# Fitting an antibody to a DUF397 protein

A phenylalanine in a loop of the target, a DUF397 domain-containing protein from Actinomycetes, nestles against the heavy chain of the starting antibody Fv. Nearby, the light chain covers strands bearing both hydrophobic and charged side chains.

Target sequence: MRSVAKFCGQCNCGCPELFVDETAPVERQVVITDDFGQRVEMSLDQFGSIVEAAKSGSLDSLALVH

Starting antibody: VH: QVQLKESGPGLVAPSQSLSITCTVSGFSLTRSAIHWVRQPPGKGLEWLGVIAHGRPIRYNSALMSRLSINRDNSKSQVFLKLNSLQTDDTAIYYCARYVDTQDESRFYWGQGTLVTVSA VL: DIQMTQSPASLSASVGETVTITCRASENIFDKLAWYQHKQGKSPQLLVYNADNLAEGVPSRFSGSGSGTQFSLKINSLQPEDFGSYYCQHQFIVPFTFGGGTKLEIK

In silico complex, binder last:
């Protein structure tokens, strides 16, 4: 059981981490932590919505550097 | 270089308050998490709390009624206050910076400061 | 809060022996576990981070293993400088609690 990804952005600082535990209750199978020890929990299905939004390009303007 | 240094009162009487200052250099408090840890004589390490930019301060639940953490970014200082002291609050107190980047995931520790609570 | 149960509380061993210290977490902490060596009068010294990554400058006779809720620190070929206390700490969600510690005495 390891973190799946760190999201450090360009600053490489205070990186949120993504964890997946498929043995956990459905509503807590995906966890994103901040580097201060707080967390957001969701289902794999809910996380899949984030993945599909990224793949569709609907989030692309949020990734642009201003 | 990242550095943290604790400065405390040394000796404090029971029922009074303990104040410790953590002075930092080599990094910005506005982008950092500072944790507090103590070790009573002959006992283990005990996590006390954390202060970080843009986040609620978190405390050890057993101590949260007596404990407060504050910071002054312009002075590069973090403060620990523990009220209603008892003799079992005697400990070495540490401040530490938690760093979690792609390159490292660790604490950088201060030297510690001994506080003795004695009548 | 996540509880860390560390065993044994104390351990005596001879130079050259191999010892193992264990920590159990009360809930899944994935690989977010650190091991420290803590000698009297000094700040804790990092040995292992993220369960099995050896910290810079730490001798290769130290190794960490485990994930989820079960973790171990192994010290091969004990040296006289290895005596002292050892602690695990989880770094998953605050509070970042410590194990109760292991005092290692060299005969």
């Amino acid at each position: 059981m390891r973190s799946v990804a760190k999201f450090c952005g360009q600053c490489n600082c205070g990186c949120p981490e993504l964890f997946v535990d498929e043995t956990a209750p459905v509503e807590r199978q995906v966890v994103i932590t901040d580097d201060f020890g707080q967390r957001v929990e969701m289902s794999l299905d809910q996380f899949g919505s984030i993945v599909e939004a990224a793949k569709s390009g609907s989030l692309d303007s949020l990734a642009l550097v201003h | 270089q990242v550095q943290l240094k604790e400065s405390g009162p040394g000796l404090v009487a029971p029922s009074q308050s303990l104040s410790i200052t953590c002075t930092v250099s080599g990094f910005s408090l506005t982008r950092s998490a500072i944790h507090w840890v103590r070790q009573p004589p002959g006992k283990g390490l005990e996590w006390l709390g954390v202060i970080a930019h843009g986040r609620p301060i978190r405390y050890n639940s057993a101590l949260m009624s007596r404990l407060s953490i504050n910071r002054d970014n312009s002075k590069s200082q973090v403060f620990l206050k523990l009220n209603s002291l008892q003799t079992d609050d005697t400990a070495i107190y540490y401040c530490a910076r938690y760093v979690d980047t792609q390159d490292e995931s660790r604490f950088y520790w201060g030297q510690g400061t001994l506080v003795t609570v004695s009548a | 809060d996540i509880q860390m149960t560390q065993s044994p509380a104390s351990l005596s061993a001879s130079v050259g022996e191999t010892v193992t210290i264990t920590c159990r977490a009360s809930e899944n902490i994935f690989d977010k576990l650190a091991w420290y060596q803590h000698k009297q009068g000094k700040s804790p010294q990092l040995l292992v981070y993220n369960a099995d990554n050896l910290a810079e400058g730490v001798p290769s006779r130290f190794s960490g293993s485990g994930s989820g809720t079960q973790f171990s620190l192994k010290i091969n070929s004990l040296q006289p400088e290895d005596f002292g206390s050892y602690y695990c700490q989880h770094q998953f969600i605050v509070p970042f609690t410590f194990g109760g510690g292991t005092k290692l005495e060299i005969k």

All structures and binding effects here are computed estimates that await experimental confirmation. Numbering runs sequentially along each chain, without an antibody numbering scheme. Each variant is built on the template, the best design so far.

## Heavy Arg31Ser and light Asp31Val

Swapping in these mutations is predicted to leave an about equally good binder. Light Asp31 in CDR-L1 forms a salt bridge with target Arg2, which valine cannot replace. Heavy residue 31 only grazes the target as either arginine or serine. The pose shifts, and new packing on target Cys13 and Phe36 may offset the lost charge pair. The template stays.

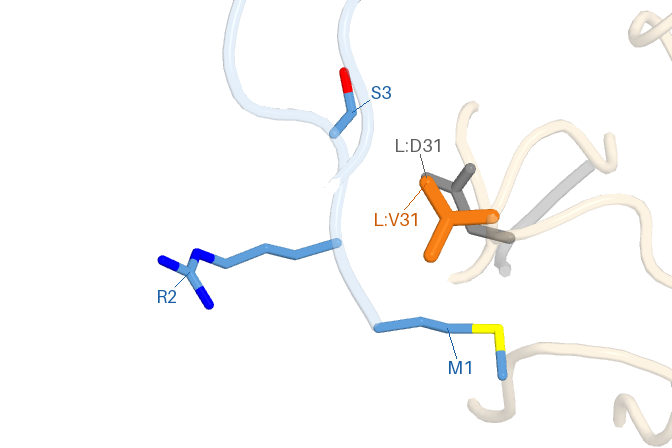
Light Asp31Val, with the old side chain gray, the new one orange, and target Met1, Arg2 and Ser3 blue. Dashes in these pictures mark polar contacts in a single prediction; some don't hold up in repeat predictions, and the text doesn't count them.

## Heavy Asp100Leu

With the template as the baseline, heavy Asp100Leu keeps predicted affinity about level. This CDR-H3 aspartate pairs with target Lys6 but lies near the like charge of target Glu17. Leucine packs against that glutamate and retains the backbone hydrogen bond to target Cys15, adding another to Gly14. Lost attraction and relieved repulsion plausibly balance, and the mutation is not kept.

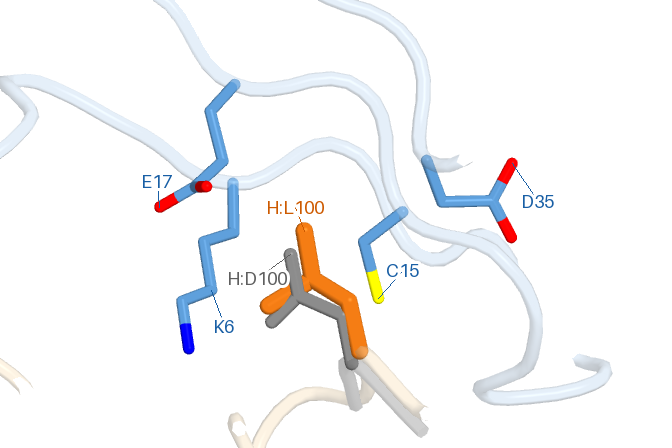
Heavy Asp100Leu beside target Lys6, Cys15, Glu17 and Asp35.

## Heavy Pro56Tyr/Arg58Gln and light Asp52Asn

This variant is modelled as a severely compromised binder. In the template, light Asp52 forms a salt bridge with target Arg2, while the two heavy residues have little contact. Neutralizing the aspartate or loosening CDR-H2 by removing proline could hurt, but the variant has no reliable pose to distinguish these explanations.

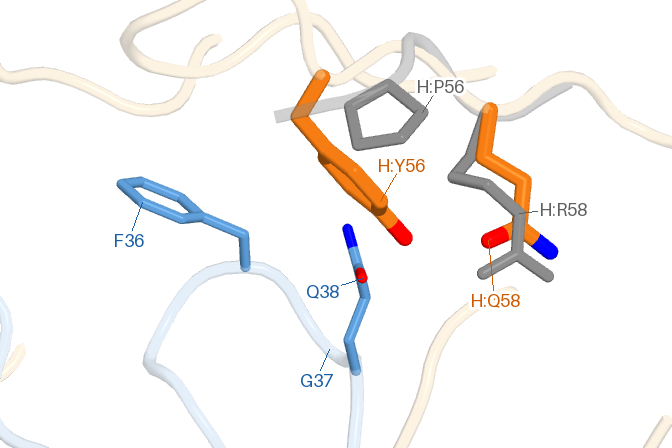
Heavy Pro56Tyr/Arg58Gln laid onto the template's pose near target Phe36, Gly37 and Gln38.

## Heavy Ala52Val/Arg55Lys/Ser105Asn

Under these mutations, computed binding is essentially unaffected. Heavy Val52 still meets target Phe36 and also reaches Cys13. Heavy Lys55 stays against the same ring but lacks arginine's salt bridge to target Asp34, and heavy residue 105 remains at the fringe. That bridge appears dispensable in this combination. The template is unchanged.

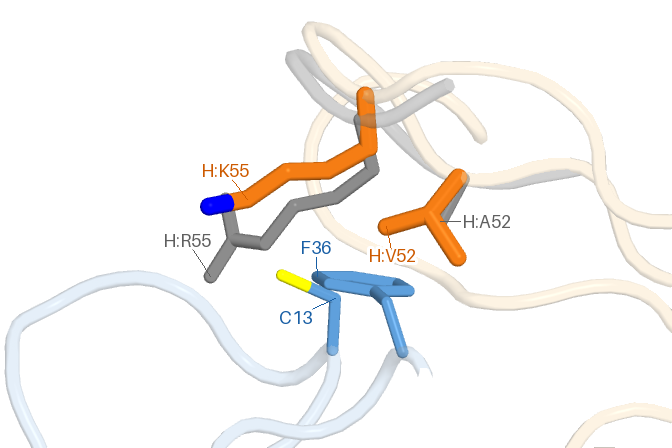
Heavy Arg55Lys/Ala52Val near target Cys13 and Phe36, with the old binder laid onto the new pose.

## Heavy Asp100Glu and light Phe92His

Introduced into the template, this pair produces a predicted loss in binding. Glutamate lengthens the acidic side chain near target Lys6 and Glu17, while histidine puts a more polar ring where light Phe92 rests on target Phe19 and Thr33. Either could be responsible, and the variant's pose is too uncertain to interpret.

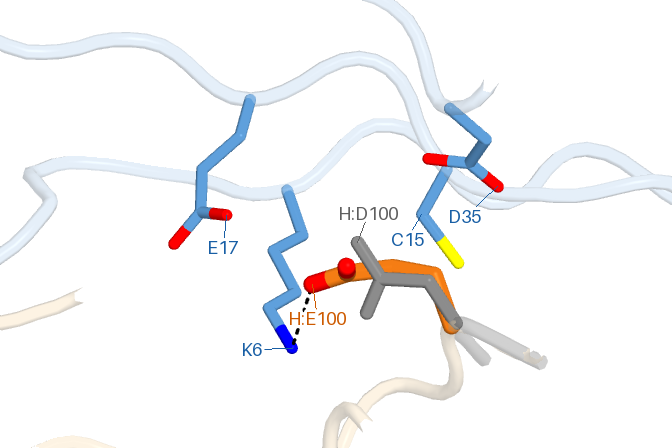
Heavy Asp100Glu with target Lys6, Cys15, Glu17 and Asp35.

## Heavy Ala52Gly/Thr101Ser and light Glu27Ser

Swapping in these smaller residues is expected to leave a much weaker binder. Heavy Ala52 and Thr101 lie against target Phe36 and Asn12, respectively, and each loses a methyl group. Light Glu27 only brushes target Arg39. Reduced packing or looser loops may explain the result, although no dependable pose emerges.

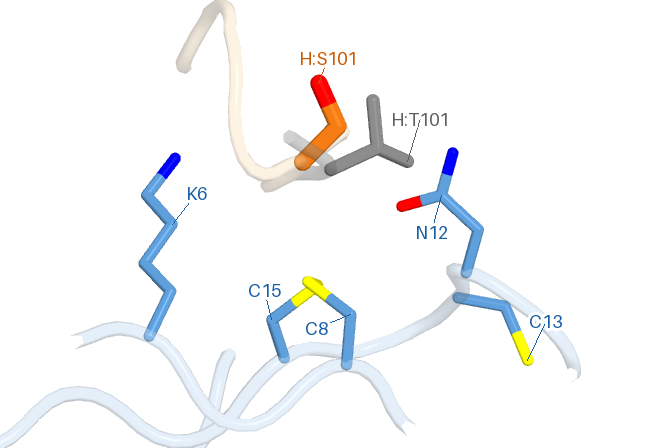
Heavy Thr101Ser laid onto the template's pose beside target Lys6, Cys8, Asn12, Cys13 and Cys15.

## Heavy Asp100Trp

Relative to the template, heavy Asp100Trp sharply lowers predicted affinity. The salt bridge to target Lys6 is no longer possible, but leucine gives that up without penalty. The likelier problem is fitting a bulky indole where the two backbones meet at target Cys15, an inference made without a trustworthy pose.

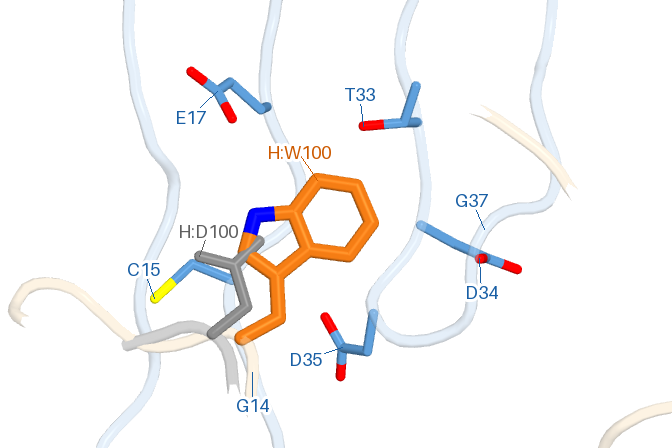
Heavy Asp100Trp among target residues including Gly14, Cys15, Glu17 and Asp35.

## Light Phe96Trp

Variant light Phe96Trp is modelled as an improved binder and becomes the template. In CDR-L3, phenylalanine touches target Gly37, whereas tryptophan lies against target Asp35. A larger ring with a polar NH may better suit this acidic loop. Elsewhere, heavy Arg58 gains a hydrogen bond to the backbone of target Phe36, and heavy Asp100 no longer sits close to target Glu17.

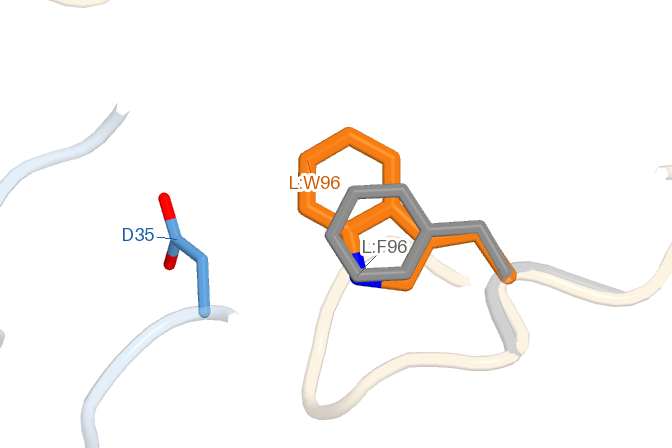
Light Phe96Trp beside target Asp35, with the old binder laid onto the new pose.

## Heavy His53Tyr/Arg55Leu

Under heavy His53Tyr/Arg55Leu, predicted binding is worse. Tyrosine makes fuller contact with target Cys13, and leucine stays against target Phe36 but cannot pair with Asp34. The hydrogen bond from heavy Arg58 also disappears. Since the earlier lysine variant tolerates losing the bridge, positive charge at heavy position 55 may matter more than the bridge itself, though the tyrosine could also be at fault.

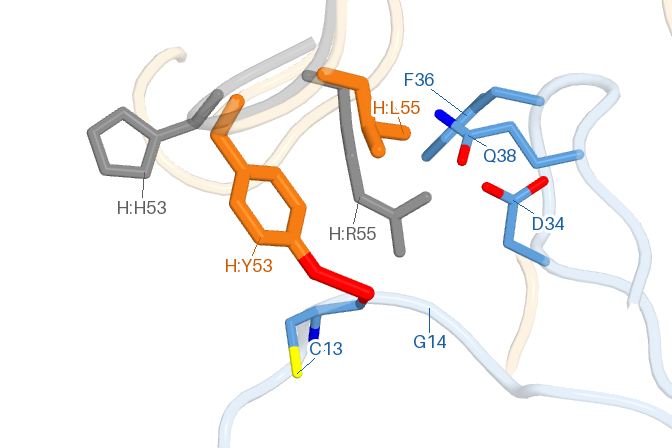
Heavy Arg55Leu/His53Tyr near target Cys13, Asp34 and Phe36, with the old binder laid onto the new pose.

## Heavy Tyr98Val

Introduced into the template, heavy Tyr98Val produces a loss in computed binding. Tyrosine only skims target Asn12 and valine makes no consistent contact, so direct interactions explain little. Heavy Asp100 loses its hydrogen bond to the backbone of target Cys15, suggesting that the tyrosine supports the shape of CDR-H3.

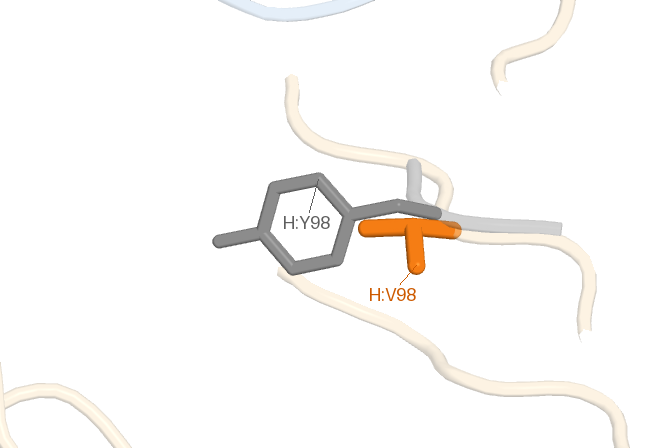
Heavy Tyr98Val, with no target residue close enough to draw.

## Heavy Arg31Lys and light Phe30Trp/Gln91Ile

Swapping in these mutations is predicted to give a stronger binder, and all three enter the template. Light Trp30 preserves packing on target Met1, Phe19 and Asp21 and adds a hydrogen bond to the backbone of Val20. Its indole offers a donor that phenylalanine lacks. Heavy Lys31 remains peripheral and light Ile91 makes no lasting contact, so tryptophan is a plausible contributor, but its effect is not isolated.

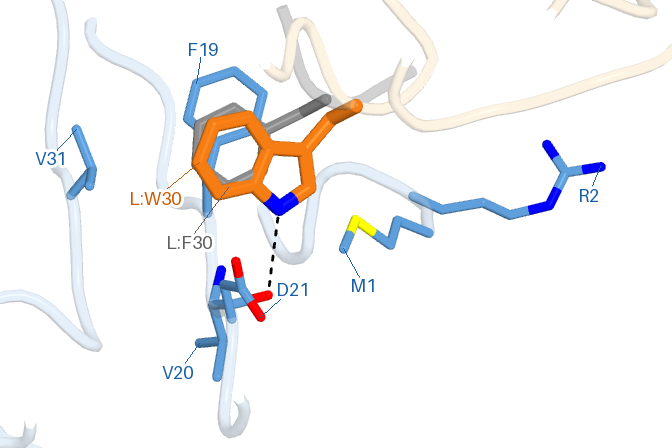
Light Phe30Trp with target Met1, Arg2, Phe19, Val20, Asp21 and Val31.

## Heavy Ala52Leu

With the template as the baseline, heavy Ala52Leu greatly lowers predicted affinity. Both side chains contact target Phe36, and the only bond lost is between heavy Gln102 and the backbone of target Lys6. These contacts hardly explain so large a drop. Given the earlier tolerance of valine, leucine may exceed the available room.

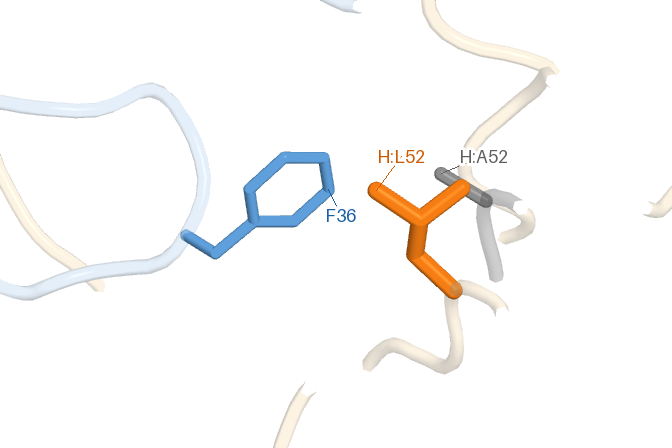
Heavy Ala52Leu beside target Phe36.

## Light Trp30Ile

Variant light Trp30Ile is modelled as a compromised binder. Isoleucine still meets target Met1 and Phe19 but gives up packing on Val20 and Asp21, along with the backbone hydrogen bond. Heavy-chain contacts around target Phe36 also rearrange. Hydrophobicity alone seems insufficient to replace the broad indole.

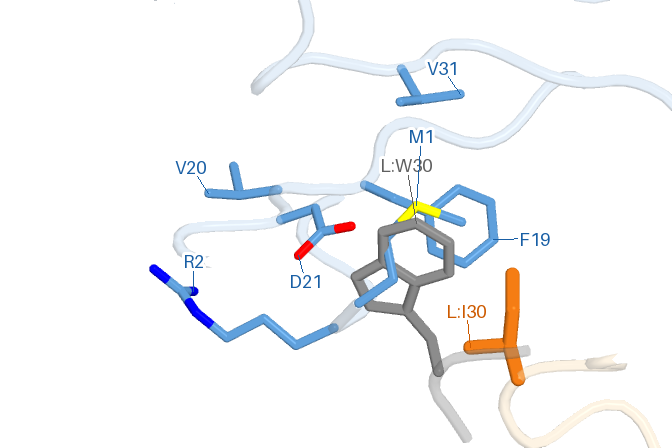
Light Trp30Ile near target Met1, Phe19, Val20 and Asp21.

## Light Phe92Gln

Under light Phe92Gln, predicted binding is far worse. A flexible, polar amide replaces the ring that covers target Phe19 and Thr33, and the antibody can no longer be placed with confidence. This single mutation points to a need for nonpolar packing here, consistent with the earlier histidine-containing variant.

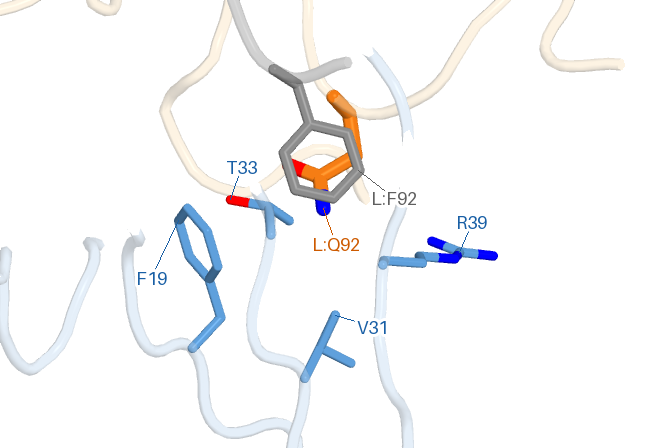
Light Phe92Gln with target Phe19, Val31, Thr33 and Arg39.

## Heavy Lys31Ser/Ser32Asn

Introduced into the template, heavy Lys31Ser/Ser32Asn produces a predicted gain in binding, and both mutations are kept. Heavy residue 31 stays marginal, while heavy Asn32 forms a hydrogen bond with target Asn12, which the shorter serine scarcely reaches. Light Asp31 also gains a bond to the backbone of target Ser3. The amide's reach may explain the gain, though the pair is tested only together.

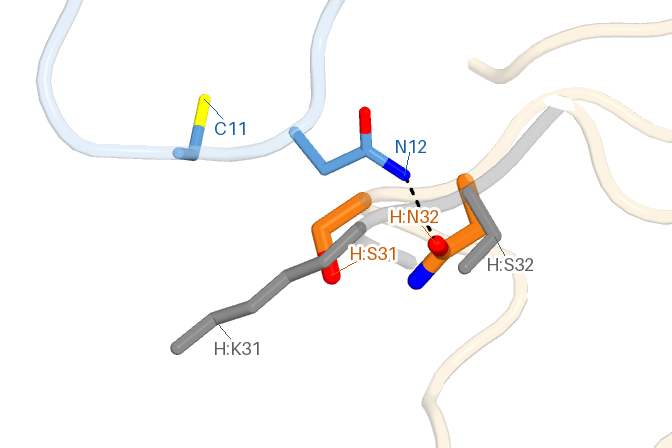
Heavy Lys31Ser/Ser32Asn beside target Cys11 and Asn12.

## Heavy Arg55Gln/Gln102Glu and light Val94Ser

Swapping in these mutations is expected to leave a much weaker binder. Heavy Gln55 still touches target Phe36 but loses the salt bridge to Asp34. Heavy Glu102 stays against target Cys8, now carrying a negative charge, and light Ser94 contacts target Gly37 instead of Phe36. Heavy Asn32, Ala33 and Arg58 also lose interactions. A loosened hold around target Phe36 is plausible, but no single mutation can be blamed.

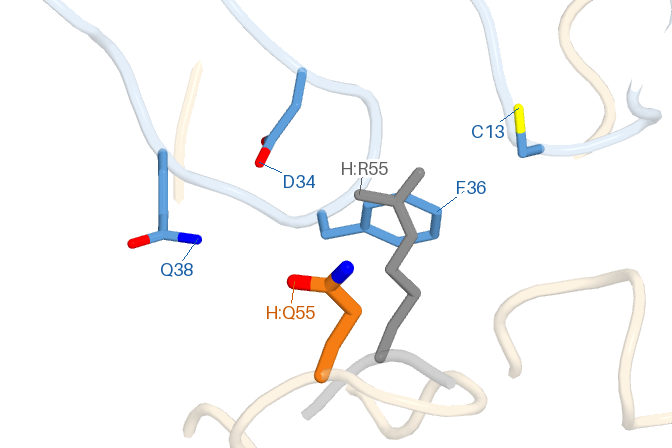
Heavy Arg55Gln with target Cys13, Asp34, Phe36 and Gln38.

## Heavy Arg31Ser/Ser32Asn and light Phe30Trp/Gln91Ile/Phe96Trp

The best design carries these five mutations and is predicted to bind far better than the starting antibody, with a confidently modelled interface.

Final antibody: VH: QVQLKESGPGLVAPSQSLSITCTVSGFSLTSNAIHWVRQPPGKGLEWLGVIAHGRPIRYNSALMSRLSINRDNSKSQVFLKLNSLQTDDTAIYYCARYVDTQDESRFYWGQGTLVTVSA VL: DIQMTQSPASLSASVGETVTITCRASENIWDKLAWYQHKQGKSPQLLVYNADNLAEGVPSRFSGSGSGTQFSLKINSLQPEDFGSYYCQHIFIVPWTFGGGTKLEIK

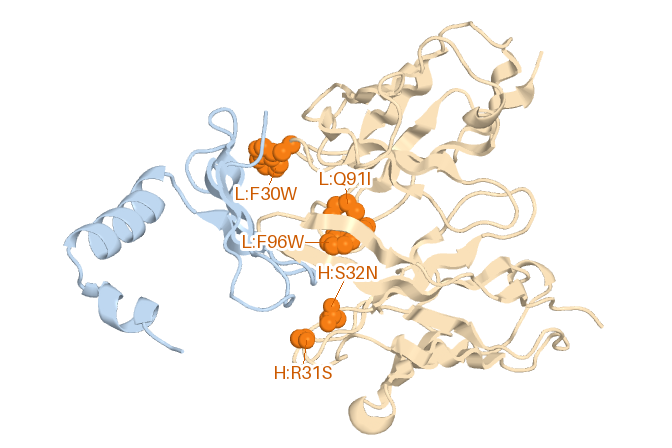
The final complex, with the target pale blue, the binder pale orange and side chains that differ from the start as orange spheres.

Against this target, the predictions favor aromatic side chains on the light chain: Trp30 across target Phe19 to Asp21, Phe92 on target Phe19 and Thr33, and Trp96 against target Asp35. Complementary charges surround them, with light Asp31 and Asp52 meeting target Arg2, and light Lys32 meeting target Glu17.

On the heavy chain, they favor a small residue at position 52 beside target Phe36, tyrosine at 98 and, less certainly, a positive side chain at 55 and an amide at 32 that reaches target Asn12. Heavy position 100 accepts aspartate or leucine, both of which preserve hydrogen bonding to the target backbone. The predictions argue against leucine at heavy 52, tryptophan at heavy 100, and trading the rings at heavy 98, light 30 or light 92 for smaller aliphatic or polar side chains.